Mutating a minibinder against a PilT domain protein

A tyrosine on a loop of the target, a PilT domain protein from Vulcanisaeta distributa, meets two helices of a 93-residue minibinder. The rest of the site mixes methionine-rich helical surface with charged side chains.

Target sequence: MSYLFDASSIMNITKYLRRDAVKVLRNNYVLDLTIYEVGNAIWRETALLKYLVEDEALTMYKDMLKIFSYMNIVKPKNPELVLNLAMKIRLTYYDAAYVTVASEEDLTLVTDDKKLIKVINDNRKAIIELLHKDVTVKSSDIFIGRNKQ

Starting binder sequence: SARELVDAAERALREKAERLDAGEPSDDDWESIARALQALADELVDLVFGPDDSERKWVLGMGISSRADKARAEGLSLLELVDDNIERLRRIA

Modelled complex:
């Protein structure tokens, strides 16, 4: 079973599993978009809050790029379908890209965005009608186990 | 308040770090301190920026993890790790 991780799930997995994150992520999938989302999150804390010095930010990003190098980095084969899905079920274009690629590559989408999960679950008929496949969605909790308590 | 949160956490974490530093801190001891600092950072983000700012929590948390790894590799104490991270978090408060 293969998984497509979004930025929210990658962030939770790397935060909580640290060194063990690679065991979950290796050979699984991210979008090229995910690389930008992670870079922007890091940049914001150096530019806006000054929490990280520049060397710390670069080290953090290099570590994330190393993790991505063990993964399959993909993008939508059909970006027009991404837009159509986004409009039909009212997702952002970026969220629709994750759903569309999960369908194109026969992957389970892993996200911790509760609003995205709800939209997918509420619109399964429309998703199947438009994409000709259902899209299974899970949270990172299946790897981390946070909800045991 | 955010300042009161950090002040209380500093006292508790410094006491724990001093106790653990008196022996030779284990891998679990380093992880325990790092996780406590991350929990503090999460709570601080909630107070200062509001809930659901998961990206900011992630960056702050990964920064703590990275500094913990570096401090251990350089032979620094748990107290030094705590003091460095408390100083940074206090600036946010």
């Amino acid at each position: 079973m293969s998984y497509l991780f979004d930025a929210s799930s990658i962030m939770n997995i790397t935060k909580y599993l640290r060194r063990d994150a690679v065991k979950v992520l290796r050979n699984n999938y991210v979008l090229d978009l995910t690389i930008y989302e992670v870079g922007n999150a890091i940049w914001r804390e150096t530019a806006l809050l000054k929490y990280l010095v520049e060397d710390e930010a670069l080290t953090m990003y290099k570590d994330m790029l190393k993790i991505f190098s063990y993964m399959n980095i993909v993008k939508p084969k059909n970006p027009e379908l991404v837009l159509n899905l986004a409009m039909k079920i009212r997702l952002t274009y970026y969220d629709a890209a994750y759903v569309t690629v999960a369908s194109e590559e026969d992957l389970t989408l892993v996200t911790d965005d509760k609003k995205l999960i709800k939209v997918i679950n509420d619109n399964r008929k429309a998703i199947i009608e438009l994409l000709h496949k259902d899209v299974t969605v899970k949270s990172s909790d299946i790897f981390i186990g946070r909800n045991k308590q | 308040s955010a300042r009161e949160l950090v002040d209380a956490a500093e006292r508790a974490l410094r006491e724990k770090a001093e106790r653990l530093d008196a022996g030779e801190p284990s891998d679990d001891d380093w992880e325990s301190i790092a996780r406590a600092l991350q929990a503090l950072a999460d709570e601080l983000v909630d107070l200062v920026f509001g809930p659901d700012d998961s990206e900011r929590k992630w960056v702050l948390g990964m920064g703590i993890s990275s500094r913990a790894d570096k401090a251990r590799a350089e032979g620094l104490s748990l107290l030094e790790l705590v003091d460095d991270n408390i100083e940074r978090l206090r600036r946010i408060a």

None of these binders has been made or tested, so all structures and binding effects are predictions. Each mutant of the binder is compared with the parent sequence, the best design so far, and its mutations are carried forward only if predicted binding improves.

The first mutant changes leucine 40 to tyrosine in helix 2, and predicted binding is unchanged. Neither side chain makes lasting contact with the target.

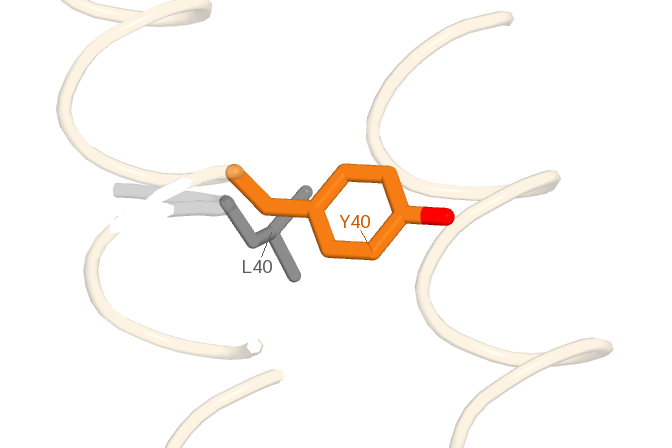
Leucine 40 to tyrosine, with the old side chain gray and the new one orange; target residues, blue in other close-ups, are too distant to appear. Here and below, any dashes link polar atoms that lie close in one sampled model; only those that persist from model to model count as bonds in the text.

Changing isoleucine 92 to leucine in helix 4 is predicted to be tolerated. The isoleucine rests against the target's loop tyrosine, Tyr51, whereas the leucine meets target Leu49. One hydrophobic contact apparently substitutes for another.

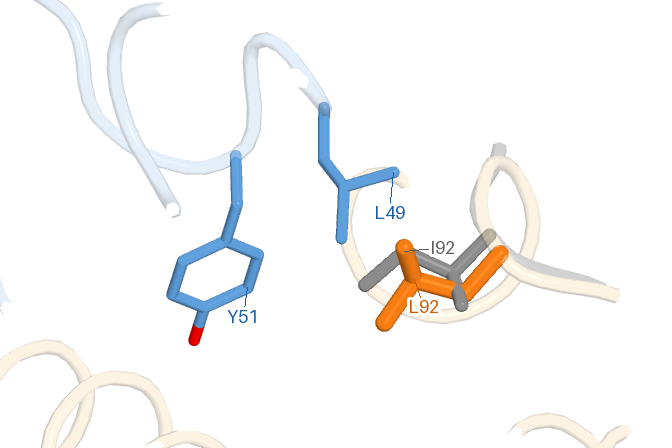
Isoleucine 92 to leucine, with target Leu49 and Tyr51.

Shortening glutamate 31 to aspartate in helix 2 leaves predicted binding about the same. Both acids form a salt bridge with target Arg18, whose flexible side chain can probably accommodate either length.

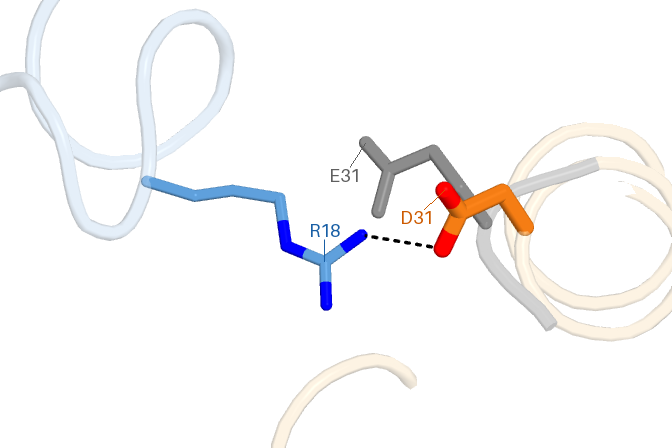
Glutamate 31 to aspartate, with target Arg18.

A mutant combining arginine 35 to tryptophan in helix 2 with isoleucine 64 to serine in helix 3 is predicted to bind far worse. In the parent sequence, Arg35 lies against target Tyr16 and hydrogen-bonds to the backbone of target Lys15 and Tyr16, while Ile64 only grazes target Tyr51. The mutant cannot be placed reliably on the target, so its contacts are unknown. Losing the arginine's hydrogen bonds is a plausible cause, but the serine may contribute too.

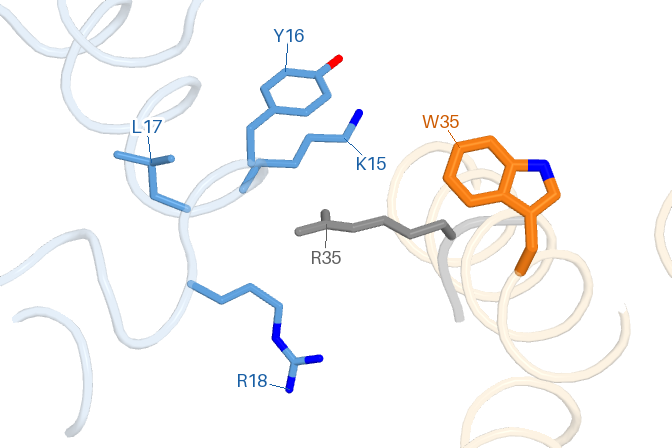
Arginine 35 to tryptophan, overlaid on the parent's pose, with target Lys15, Tyr16, Leu17 and Arg18.

With tryptophan 58 to phenylalanine and leucine 60 to phenylalanine, both in helix 3, predicted binding is reduced. The binder's Trp58 nestles among target Met11, Val38, Ile42 and Met64, and hydrogen-bonds to target Thr14 and the Met11 backbone. Phe58 keeps only the packing against the methionines. At position 60, the new ring preserves the leucine's contacts with target Tyr51 and adds target Glu45. The losses point to position 58, although this pair cannot establish that.

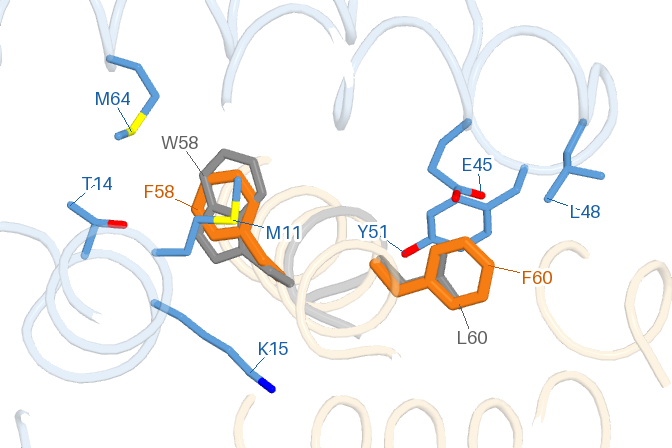
Tryptophan 58 and leucine 60 each to phenylalanine, with target residues including Met11, Thr14, Glu45, Tyr51 and Met64.

Pairing glutamate 55 to aspartate with tryptophan 58 to phenylalanine is predicted to be severely damaging. Phe58 again lacks the tryptophan's hydrogen bonds and its reach to target Val38 and Ile42. A turn away on helix 3, Asp55 still touches target Met11 and Ala41 but loses the salt bridge to target Arg44. The shorter acid probably cannot span that gap, which may compound the loss.

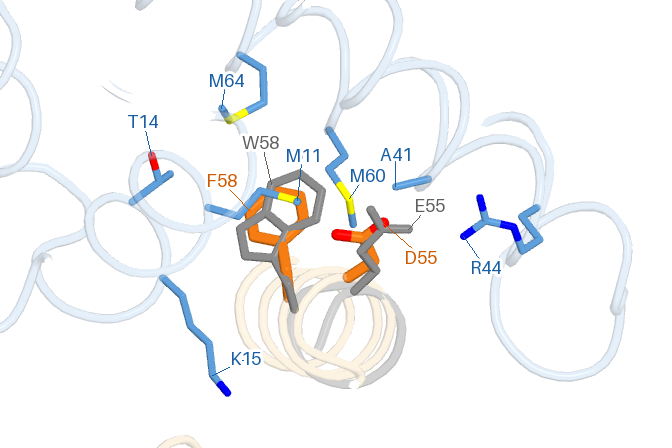
Glutamate 55 to aspartate and tryptophan 58 to phenylalanine, with target residues including Met11, Ala41, Arg44 and Met64.

Predicted binding is unchanged on mutating glutamate 24 to aspartate. This position lies in a binder loop, where neither acid engages the target steadily.

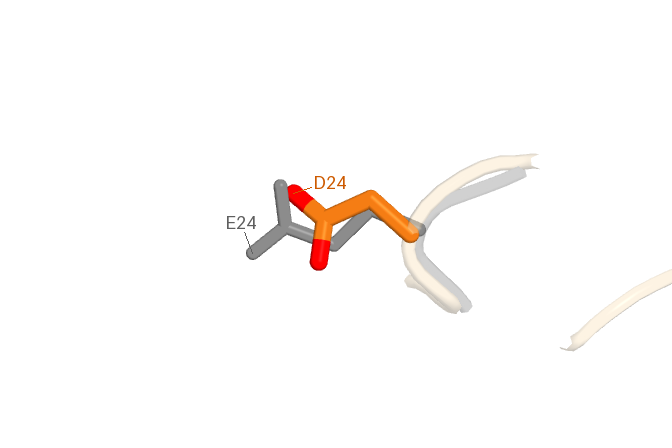
Glutamate 24 to aspartate, with no target residue near enough to draw.

Changing arginine 56 to tyrosine and lysine 57 to alanine in helix 3 gives a mutant predicted to bind worse. The tyrosine still leans on target Glu45 and Leu49 but, being uncharged, cannot keep the salt bridge to Glu45. Position 57 only brushes target Lys15 either way. Nearby, binder Val59 loses contact with target Ala41, and binder Met62 with target Lys15. The missing charge pair is a likely explanation, though neither mutation is tested alone.

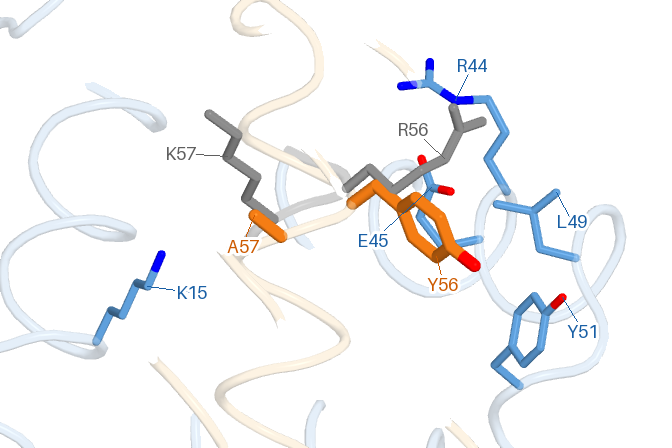
Arginine 56 to tyrosine and lysine 57 to alanine, with target Lys15, Arg44, Glu45, Leu49 and Tyr51.

Mutating serine 66 to leucine in helix 3 is predicted to be advantageous. The small serine has no stable partner on the target, whereas leucine reaches target Glu56 and Thr59. Both are polar, but glutamate's methylene groups and threonine's methyl offer nonpolar surface, and covering it probably explains the gain. Leu66 joins the parent sequence.

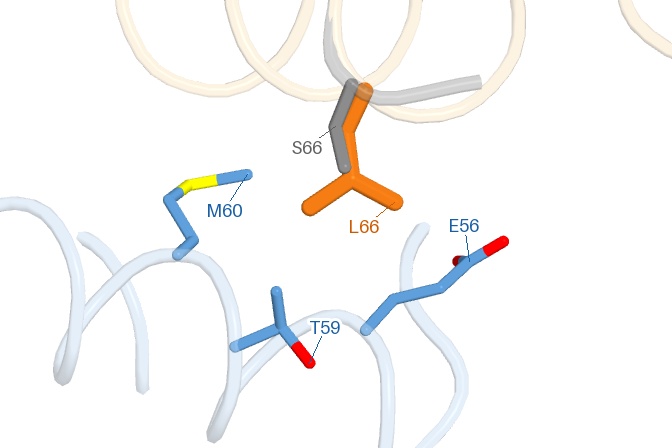
Serine 66 to leucine, with target Glu56, Thr59 and Met60.

Predicted binding is reduced by the change of phenylalanine 49 to glutamate in helix 2. The binder's ring sits against the target's Leu49, while glutamate, a poor match for a hydrocarbon side chain, finds no steady partner. Contacts also shift elsewhere: binder Gln38 gains a hydrogen bond to target Arg18, for example, and binder Asp69 loses its salt bridge to that residue. The cost may therefore go beyond the missing ring.

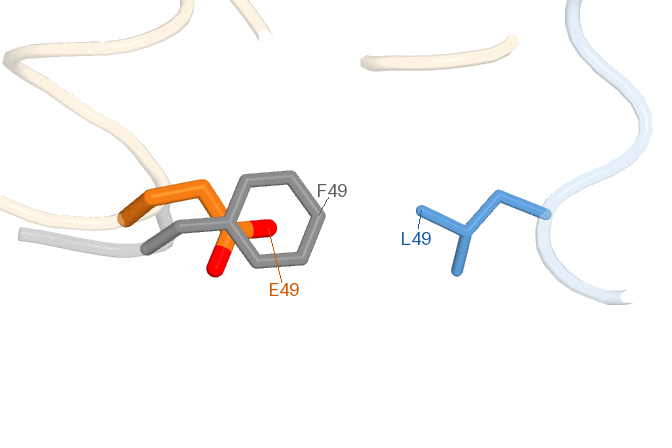
Binder phenylalanine 49 to glutamate, with target Leu49.

The mutation of serine 65 to threonine in helix 3 is predicted to be neutral. Both residues merely skim target Arg18. Binder Met62 loses contact with target Thr14, at no evident cost.

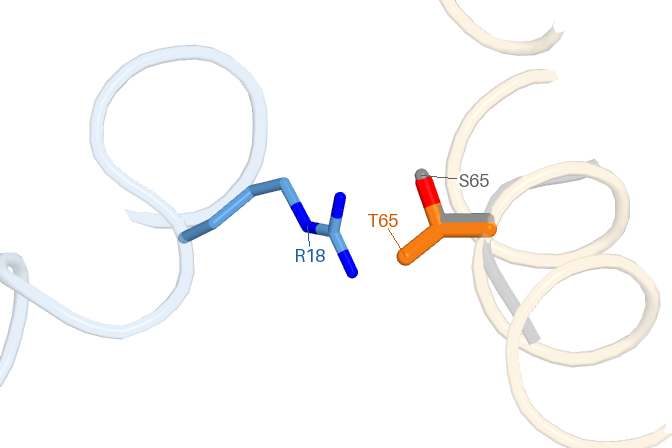
Serine 65 to threonine, with target Arg18.

A mutant carrying leucine 60 to phenylalanine and glycine 63 to alanine is predicted to bind better. Phe60 stays against target Tyr51, though the backbone hydrogen bond to it and the contact with target Glu45 are gone. Ala63, like the glycine, lightly touches target Tyr51, Leu52 and Met60. Elsewhere, binder Val59 gains contact with target Met60 and binder Leu89 with Tyr51, while binder Arg88 loses a hydrogen bond to the Tyr51 backbone. The ring may fit the tyrosine better, and alanine may steady helix 3, but the credit cannot be divided. Both mutations enter the parent sequence.

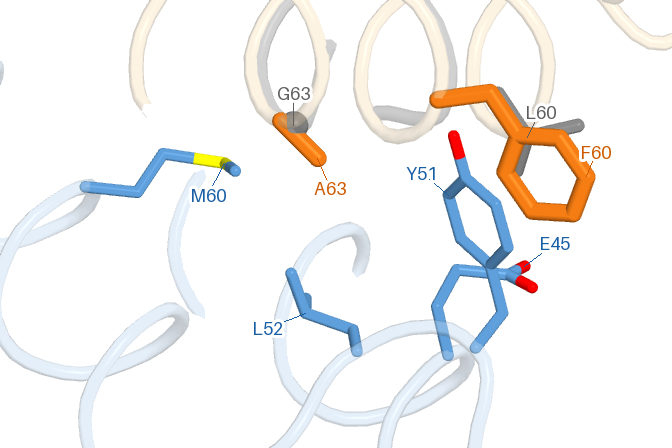
Leucine 60 to phenylalanine and glycine 63 to alanine, with target Glu45, Tyr51, Leu52 and Met60.

Together, tryptophan 58 to valine and valine 59 to methionine sharply reduce predicted binding. Val58 touches only target Met11 and Asn12, giving up the hydrogen bonds and the rest of the hydrophobic pocket. Met59 keeps target Ala41 and Glu45 and trades target Met60 for Ile42. The vacated pocket seems the likelier cause, and the longer neighbour does not rescue it.

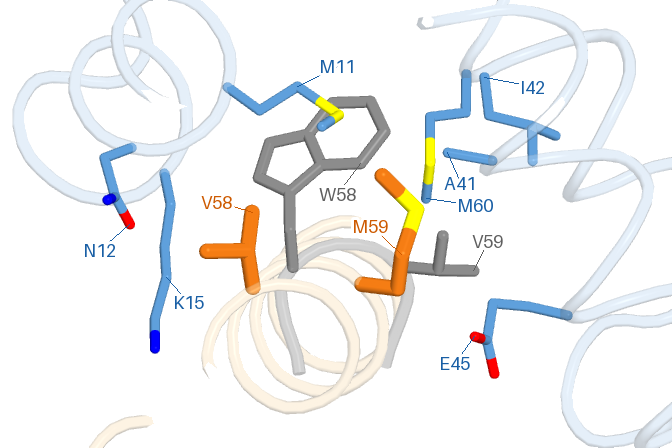
Tryptophan 58 to valine and valine 59 to methionine, with target residues including Met11, Asn12, Ala41, Ile42 and Met60.

Changing leucine 89 to serine in helix 4 is predicted to be tolerated. The leucine's contact with target Tyr51 dwindles to a light touch, suggesting that other binder residues cover the tyrosine well enough. The parent sequence keeps its leucine.

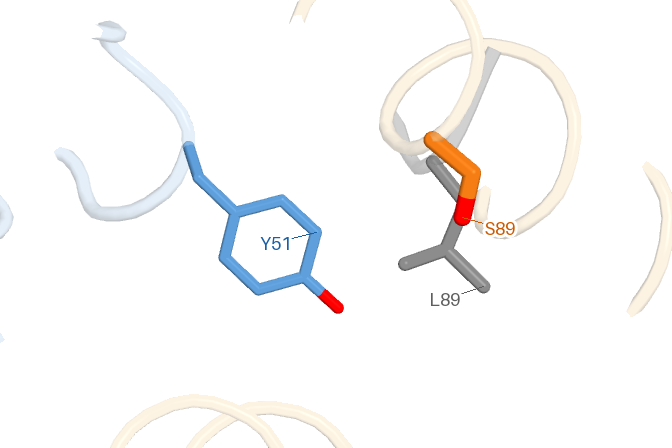
Leucine 89 to serine, with target Tyr51.

On its own, tryptophan 58 to phenylalanine is predicted to be damaging. The smaller ring retains target Met11 and Met64 but loses Val38, Ile42 and the hydrogen bonds, and binder Met62 slips off target Thr14 and Lys15. This mutant isolates position 58 and suggests that being aromatic is not enough: the indole's size, its NH donor or both appear to matter.

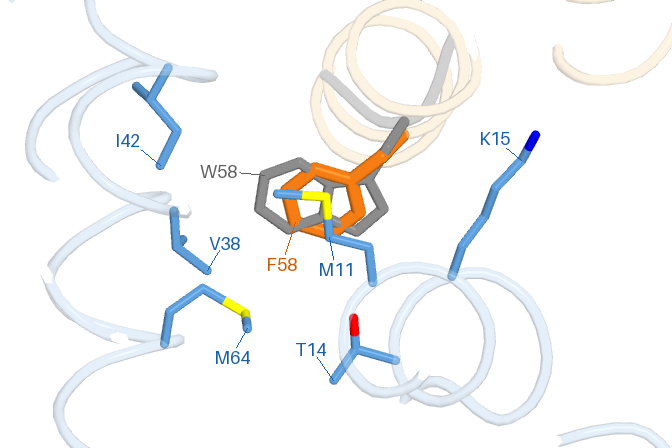
Tryptophan 58 to phenylalanine, with target Met11, Thr14, Lys15, Val38, Ile42 and Met64.

Predicted binding is improved by mutating alanine 34 to leucine in helix 2. Alanine makes no lasting contact, while leucine lies against target Arg18, plausibly along its hydrocarbon stem. Binder Gln38 also settles against target Lys15, and binder Ala63 against target Tyr51. These gains apparently outweigh any repulsion from binder Arg35 now lying close to target Arg18. The parent sequence takes up Leu34.

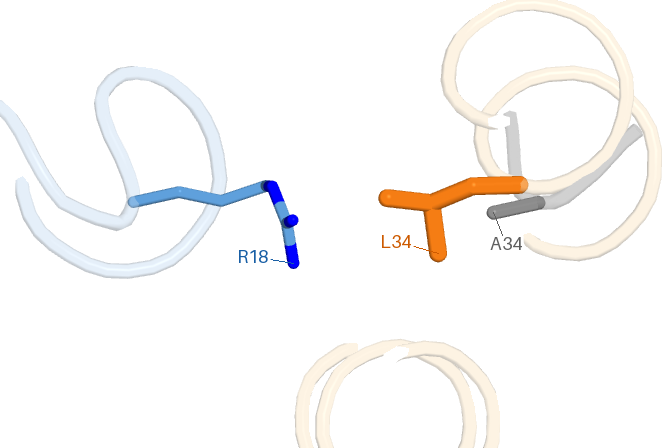
Alanine 34 to leucine, with target Arg18.

With tryptophan 58 to valine as its only mutation, the next mutant is predicted to bind far worse. Valine again reaches just target Met11 and Asn12, without the tryptophan's hydrogen bonds. The disturbance spreads: binder Leu34 leaves target Arg18, binder Val59 leaves target Met60, and binder Arg35 loses its bond to the target's Lys15 backbone. Valine fills less of the pocket than phenylalanine, which may explain its larger penalty.

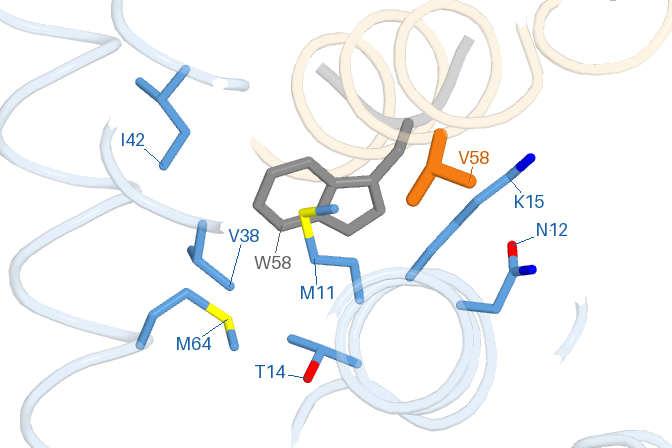
Tryptophan 58 to valine, with target residues including Met11, Asn12, Thr14, Val38, Ile42 and Met64.

The best design overall carries alanine 34 to leucine, leucine 60 to phenylalanine, glycine 63 to alanine and serine 66 to leucine. It is predicted to bind far better than the starting binder, and its interface is modelled with confidence.

Final binder sequence: SARELVDAAERALREKAERLDAGEPSDDDWESILRALQALADELVDLVFGPDDSERKWVFGMAISLRADKARAEGLSLLELVDDNIERLRRIA

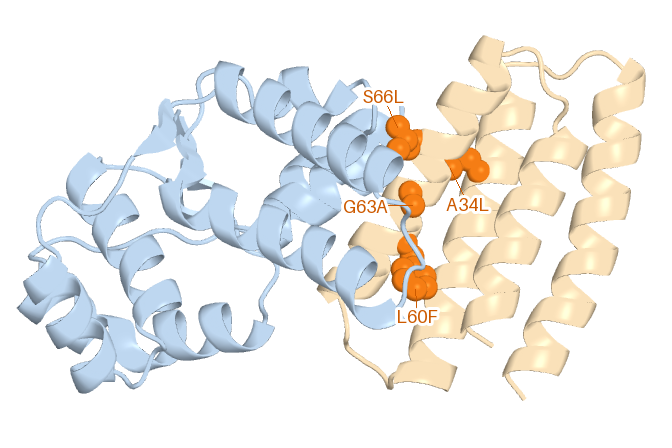
The final complex, with the target pale blue, the binder pale orange and the side chains that differ from the start as orange spheres.

Against this target, the predictions most clearly favor a tryptophan at binder position 58, filling the pocket of target Met11, Val38, Ile42 and Met64 while making hydrogen bonds. They also favor hydrophobic side chains around it: binder Phe49 on target Leu49, the binder's Phe60 and Ala63 as a pair beside target Tyr51, and leucines at binder positions 34 and 66, which reach target Arg18 and target Glu56 and Thr59, respectively.

Less directly, since the evidence comes from paired mutations, the predictions favor keeping binder Glu55 and Arg56 opposite target Arg44 and Glu45, and binder Arg35 on the target's Lys15 and Tyr16 backbone. They give little reason to make conservative swaps at binder positions 31, 65 and 92, or changes that stay out of the target's reach. They argue against shrinking the tryptophan, putting an acid in place of binder Phe49, or shortening or neutralizing a charged side chain so that its salt bridge breaks.